The target was the transcriptional regulator MraZ from Rhodospirillales, possibly a single domain of it: MRQPFLGTHINKIDAKGRVSVPAAFRQVLAEDAFKGVVCFPSYKVDAIEGCAMAFMTELVSSVDDYELFSDEQQALSDVIFGTSSELAWDANGRIQLPPDLLEMAGIADTAAFVGMGKTFRIWQPEALARNQAERRAQARDKGLSLRLPGARPRSDA

The starting binder was a 71-residue minibinder: DEEFLKEVEEILERLARKMKKLMEEEKRLIESGASEEEIERVRRKKKHVQIMMNFFARAYKKVAEMMAEEQ

The predicted pose of the binder on its target:
């Protein structure tokens, strides 16, 4: 099983749109045949989705039985495969993000790589901060907490 | 790496077989006077398969090029 993409890593982007893929993320991909990442626009947030090339072969296995997919799932799959960019990193571990992905995510000179487990996201740092603040506020307003079977909510000190 | 290229080749072969079946289904629907909705459903499936074939063809080329450069 592949190690997960974890943590938040902030790197500068040069004028050509090149950015270092975090060393931790490159380590997750160290044994992969494709030395790079696959990126596509996020459907859920104003960020770039990123994953291993091998993850795309896993997706196609679940799509092989297209008669089980709704029209909406098939259309989402078409967007992912049809808008993806296969970005090889250079000898220094940098990828060149396409201008349209940078524009969509509002990314200019700095990018935040956020691990999501099997995938990661690339954010404009202030947009990430706003998204995180909104998520914390929603959890607070709704009184949400992580619960294990039989566990009691932990009180704040 | 060679196992990944073999996996992609198998995916492309499966997609090519699906495309052939969809092309034959589309032809049968047109010749039988099927509704526009039925024909469009098949065309959407063809587009879906073509998009995936295009992706995996690119993936194959990029990985094959990386392997050649590492020689």
């Amino acid at each position: 099983m592949r190690q997960p993409f974890l943590g938040t890593h902030i790197n500068k982007i040069d004028a050509k749109g090149r950015v270092s893929v975090p060393a931790a993320f490159r380590q997750v991909l160290a044994e992969d045949a494709f030395k790079g990442v696959v990126c596509f626009p996020s459907y859920k947030v104003d960020a770039i989705e990123g994953c291993a090339m091998a993850f795309m072969t896993e997706l196609v296995s679940s799509v092989d039985d297209y008669e089980l997919f709704s029209d909406e799932q098939q259309a989402l799959s078409d967007v992912i495969f049809g808008t993806s960019s296969e970005l090889a990193w250079d000898a220094n571990g940098r990828i060149q993000l396409p201008p349209d992905l940078l524009e969509m995510a509002g990314i200019a000179d700095t990018a935040a790589f956020v691990g999501m487990g099997k995938t990661f996201r690339i954010w404009q740092p202030e947009a990430l901060a706003r998204n995180q603040a909104e998520r914390r506020a929603q959890a607070r307003d709704k009184g949400l907490s992580l619960r294990l079977p039989g566990a009691r909510p932990r009180s704040d000190a | 790496d060679e196992e990944f290229l073999k996996e992609v080749e198998e995916i492309l072969e499966r997609l090519a077989r699906k495309m052939k079946k969809l092309m034959e289904e589309e032809k049968r629907l047109i010749e039988s006077g099927a509704s526009e909705e039925e024909i469009e459903r098949v065309r959407r499936k063809k587009k879906h398969v073509q998009i995936m074939m295009n992706f995996f063809a690119r993936a194959y080329k990029k990985v094959a090029e990386m392997m050649a450069e590492e020689q």

The site centered on a hydrophobic patch formed by the target's Met53, Met56, Val60 and Phe81, bordered by acidic Asp64, Asp78 and Glu86 and by a loop running from Ala33 to Lys35. The binder laid two helices across it. Every structure and binding verdict here came from computation, and none from experiment.

Round one tried F4M/L22I, and the predicted complex was looser than with the starting design. Binder Phe4, in the first helix, had rested against target Ala33, Met53, Ala54 and Thr57, and methionine kept all but Thr57. Binder Leu22 had only grazed target Tyr66, and isoleucine made no lasting contact. Either swap could have been responsible.

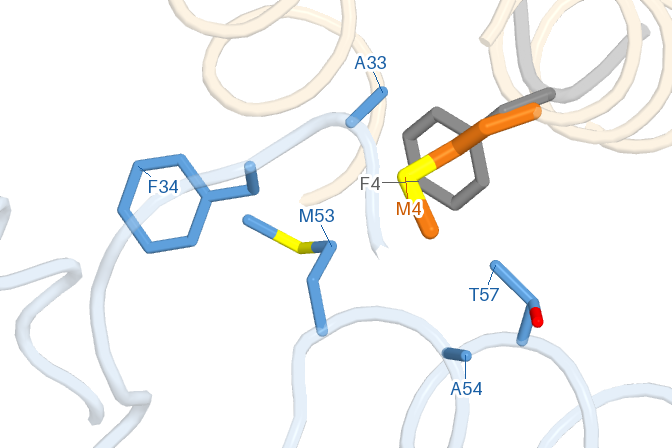
F4M beside target Ala33, Met53, Ala54 and Thr57, with the old side chain gray, the new one orange and the target blue. Each close-up shows one of several predicted models, with close polar atoms joined by dashes; the discussion ignores those that don't recur across predictions.

In round two, H48T/M66Q seemed to favor complex formation in the model, and it became the running best. Both swaps lay in the second helix. The smaller Thr48 kept histidine's hydrogen bond to target Asp78 and leaned on Tyr66 instead of Gln74. Binder Gln66 gave up methionine's contact with target Ala88 but stayed against Phe34 and Lys35, adding a hydrogen bond to the Lys35 backbone. An amide plausibly suited that loop edge, though the credit could not be divided.

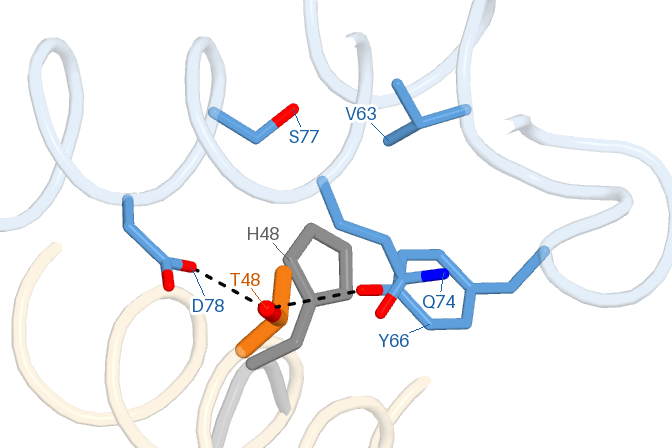
H48T near target Tyr66, Gln74 and Asp78.

Predicted binding after F4S/F55M, in round three, was weaker. Ser4 reached only target Ala33, losing Met53 and Thr57. Binder Met55, over the central patch, kept most of phenylalanine's partners but lost Ser84. Removing two aromatic rings probably left the hydrophobic surface less well covered.

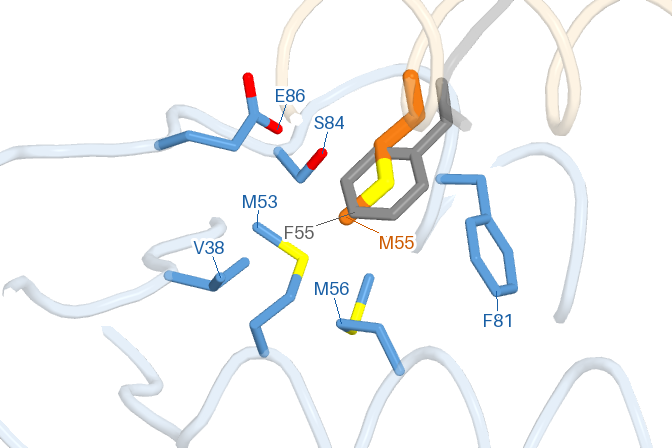
F55M among target Met53, Met56, Phe81, Ser84 and Glu86.

Round four brought E40Q/A57T, and the modelled complex was about as tight as before. Neither of these second-helix positions held a steady contact with the target, before or after. The running best stood.

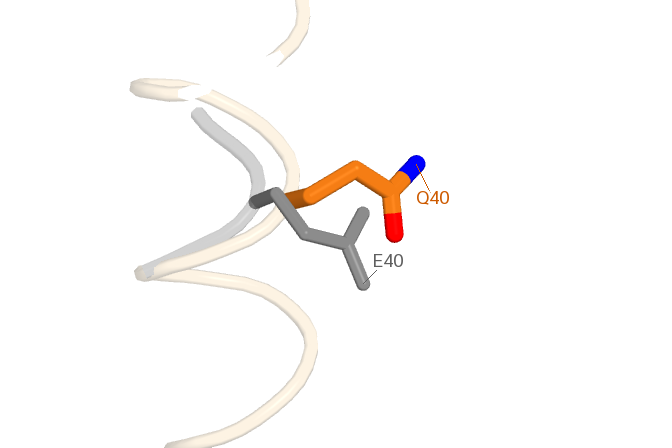
E40Q, with no target residue near enough to draw.

R14E/E25L, in round five, was predicted to disfavor complex formation. Binder Arg14, in the first helix, had formed a salt bridge with target Asp64. Glutamate lost it and presumably put negative charge near an acidic loop. Binder position 25 stayed out of contact with either side chain.

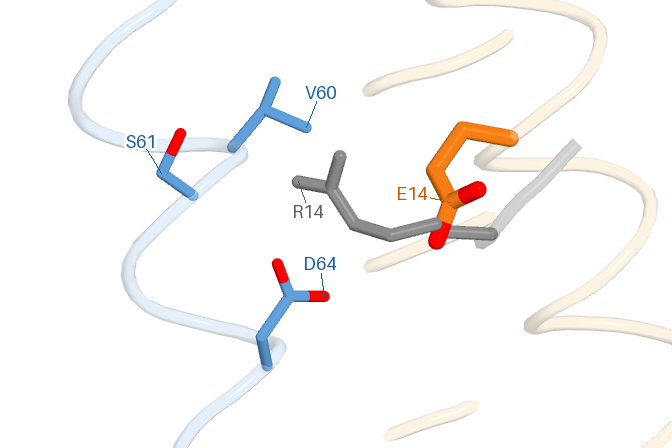
R14E near target Val60, Ser61 and Asp64.

After R14Y/E25D in round six, computed binding was much weaker. Binder Tyr14 merely brushed target Val63 and could not replace the salt bridge, while Asp25 made no steady contact. The lost charge pair was again a suspect, but the contacts did not explain the larger drop.

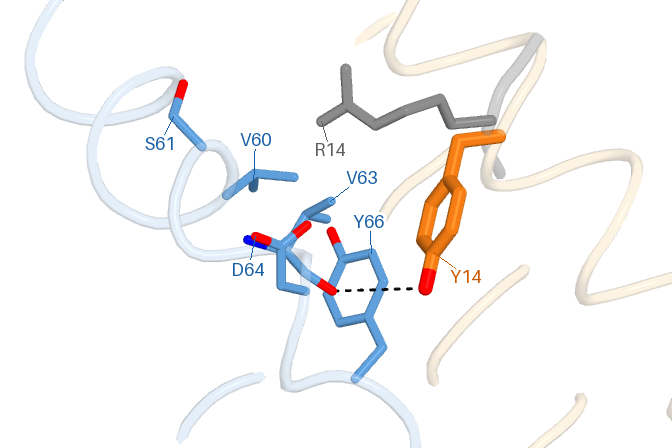
R14Y near target Val63, Asp64 and Tyr66.

Round seven tested E25R/Q66W, and the complex was predicted to be far looser. Binder Trp66 still touched target Lys35, but lost both Phe34 and the backbone hydrogen bond that glutamine had made. The bulky ring may have fitted the loop poorly. Binder Arg25 found no partner, though an indirect effect remained possible.

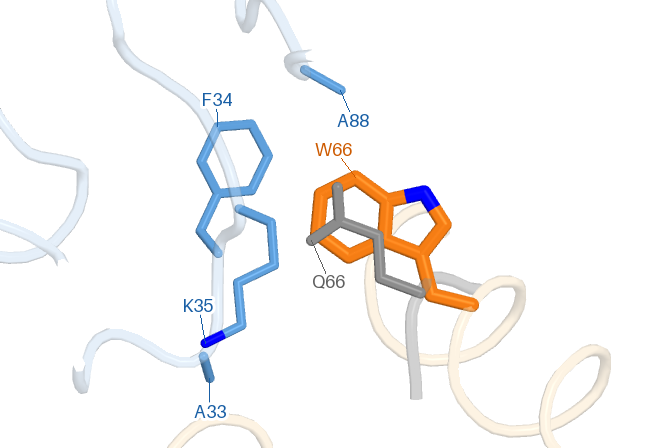
Q66W beside target Phe34 and Lys35.

In round eight, F4M/K62L seemed to leave modelled complex formation unaffected, and it was not kept. Binder Met4 traded target Thr57 for Ala54, and Leu62, in the second helix, lay against Phe34 and Glu86 as lysine had. Methionine could thus be tolerated at position 4 in this company, and a charge at 62 looked dispensable.

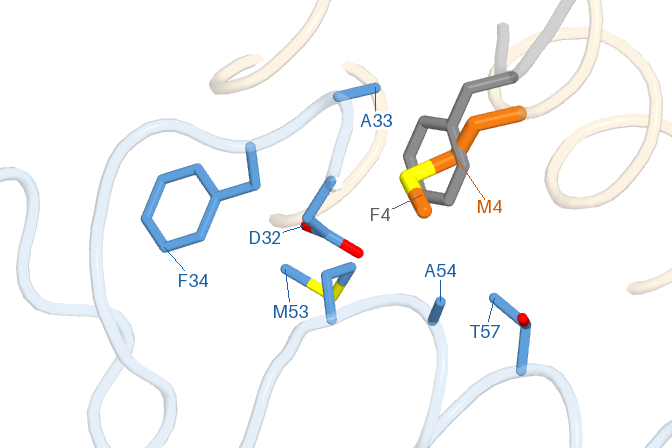
F4M against target Ala33, Met53 and Ala54.

Predicted binding after K18I/K62A, in round nine, was stronger, making this the running best. Binder Lys18, in the first helix, had been hydrogen bonding to the backbone of target Asp64. Isoleucine instead settled against Asp65 and Phe69, whose ring offered a natural partner for a branched hydrocarbon. Binder Ala62 kept only target Phe34. Meanwhile, binder Arg14 exchanged its Asp64 salt bridge for hydrogen bonds to the target backbone at Val60 and Val63. That shift had also occurred in round eight without benefit, so the Phe69 contact was the more tempting explanation, although neither swap was tested alone.

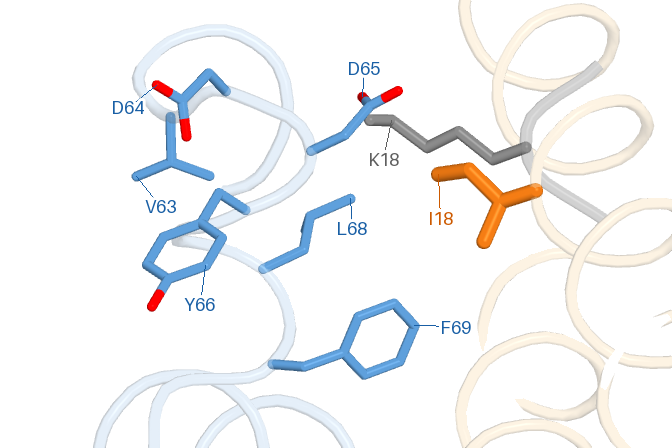
K18I near target Asp64, Asp65 and Phe69.

Round ten made F56L/R58H, and the predicted complex was far looser, with the binder in a different pose. Binder Phe56 had covered target Met56, Thr57, Val60 and Phe81, while Arg58 had formed a salt bridge with Glu86 and a hydrogen bond to the Ser84 backbone. Now Leu56 met target Leu76 and Val79, and His58 met Pro41. Changing a core ring and a neighboring charge together apparently unseated the helix.

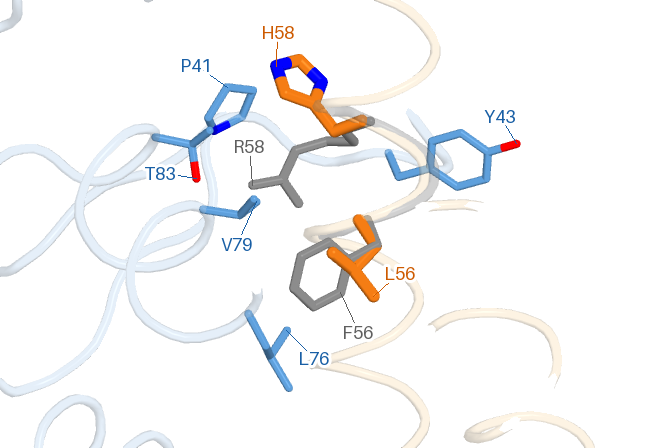
F56L/R58H, with the earlier binder overlaid, near target Pro41, Leu76 and Val79.

K45M/A59E, in round eleven, strongly disfavored complex formation in the prediction, and the binder could not be placed reliably. Binder Lys45 had lain against target Phe69, and Ala59 against Met53. Pushing a larger, charged glutamate toward that hydrophobic methionine was a plausible cause, but there were no dependable new contacts to check.

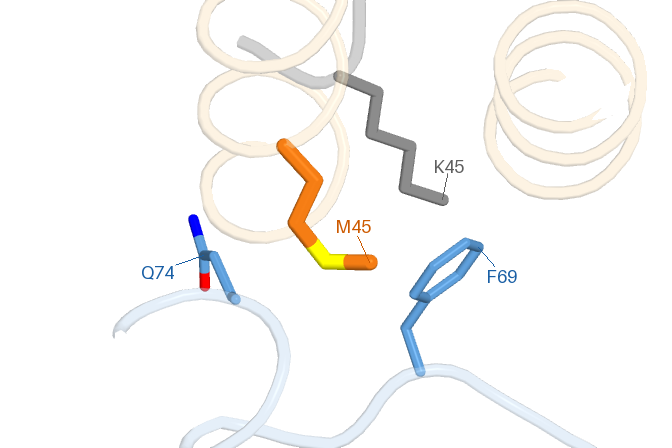
K45M near target Phe69 and Gln74.

With R44T/R58E in round twelve, binding was expected to be weaker. Binder position 44 only skimmed target Gln74 either way. Glu58 lost arginine's salt bridge and backbone hydrogen bond, and hardly reached target Glu86. Facing one acid with another was the likelier problem.

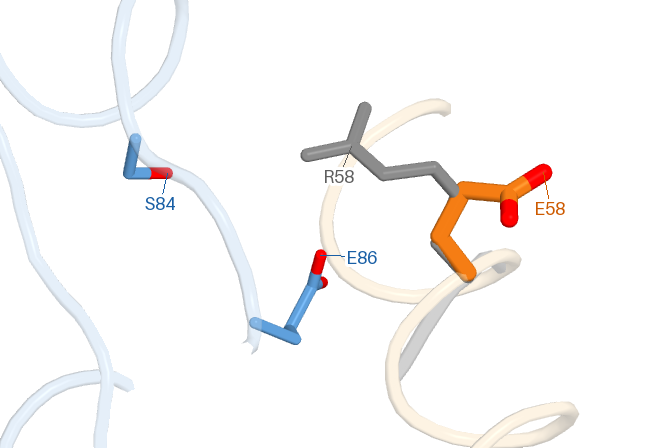
R58E near target Ser84 and Glu86.

Round thirteen combined R14L/F56L, giving a far looser predicted complex with no trustworthy placement. Leucine could not supply binder Arg14's backbone hydrogen bonds or its salt bridge, by then with target Asp65, and it offered less surface than Phe56 to the central patch. Both designs carrying F56L had lost the original pose, which suggested that the ring mattered, though each had also lost an arginine.

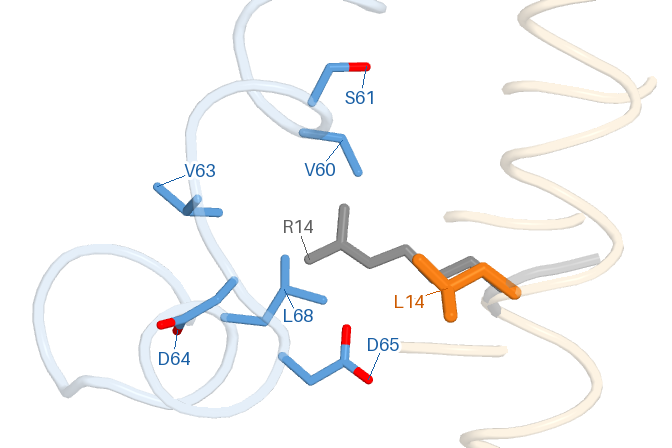
R14L, overlaid on the earlier design's pose, near target Val60, Val63 and Asp65.

In round fourteen, D1S/V8I appeared to favor the modelled complex and became the running best. At the binder's N-terminus, Ser1 touched target Ala33 more lightly than aspartate had. In the first helix, Ile8 grazed target Thr57 just as valine had. These contacts did not account for the gain.

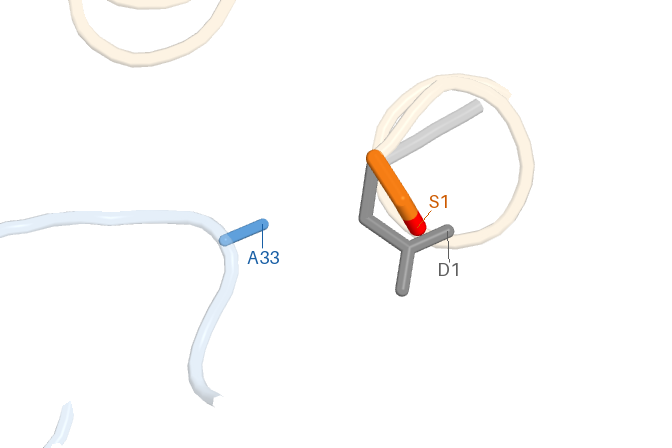
D1S beside target Ala33.

Computed binding after R14K/R58H, in round fifteen, was weaker. Binder Lys14 touched target Val63 and hydrogen bonded to the Ser61 backbone, but lost arginine's two backbone bonds and the Asp65 salt bridge. Binder His58 hydrogen bonded to target Glu86, without the salt bridge or the bond to Ser84. Arginine's long reach and multiple hydrogen bond donors probably let it serve several partners at once.

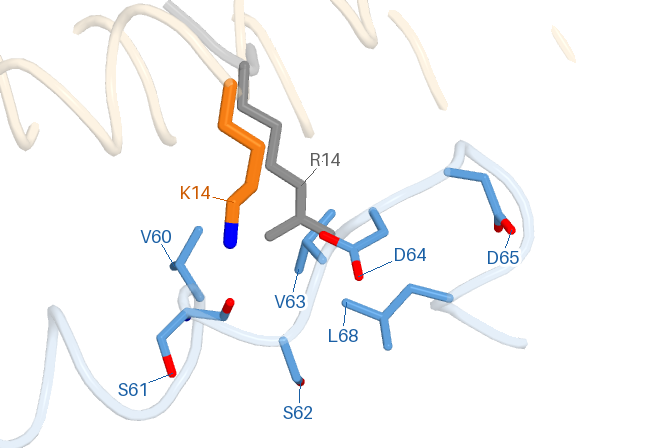
R14K near target Val60, Ser61, Val63 and Asp65.

Round sixteen tried F56Y/A62M, and the predicted complex was looser. Binder Tyr56 kept all of phenylalanine's partners and added a hydrogen bond to the backbone of target Met56, while Met62 reached Glu86 as well as Phe34. Elsewhere, binder Ile51 lost target Asp78, and Arg58 lost its bond to Ser84. A hydroxyl may have been awkward in the hydrophobic core, but the two swaps could not be separated.

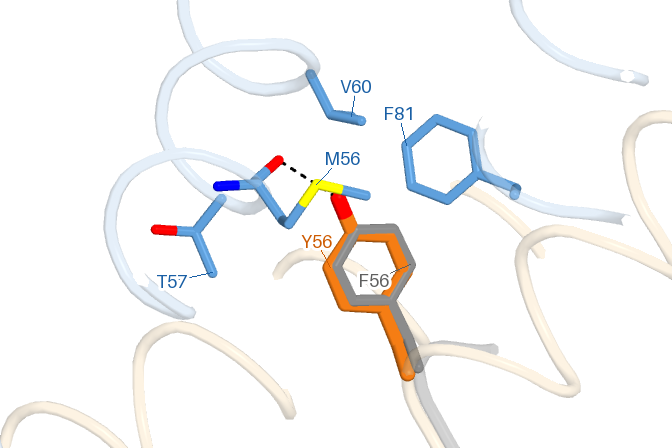
F56Y among target Met56, Thr57, Val60 and Phe81.

The best design overall came from round fourteen and carried D1S/V8I/K18I/H48T/K62A/M66Q. It was predicted to bind far better than the start, with a confidently modelled interface: SEEFLKEIEEILERLARIMKKLMEEEKRLIESGASEEEIERVRRKKKTVQIMMNFFARAYKAVAEQMAEEQ

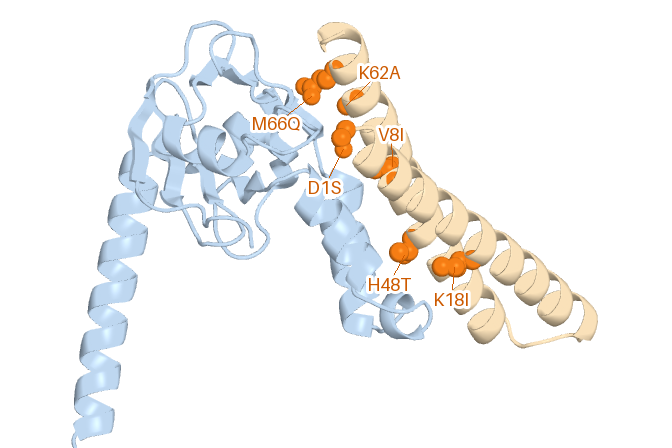
The final complex, with the target pale blue, the binder pale orange and the side chains changed from the start as orange spheres.

So what did this target want? With swaps always paired, each preference remained an inference. The predictions favored a hydrophobic core of binder Ile51, Met52, Phe55 and Phe56 over target Met53, Met56, Val60 and Phe81, with a small Ala59 against Met53. Around it, they favored a large nonpolar residue at binder position 4, isoleucine at 18 against target Phe69, and alanine at 62 beside Phe34.

At the rim, they favored binder Arg14 for target Asp65 and the nearby backbone, Arg58 for Glu86 and the Ser84 backbone, Thr48 for hydrogen bonds to Gln74 and Asp78, and Gln66 for the Lys35 backbone. They argued against replacing either arginine, shrinking the core rings or adding a hydroxyl at 56, placing acids at binder positions 14, 58 or 59, and putting tryptophan at 66.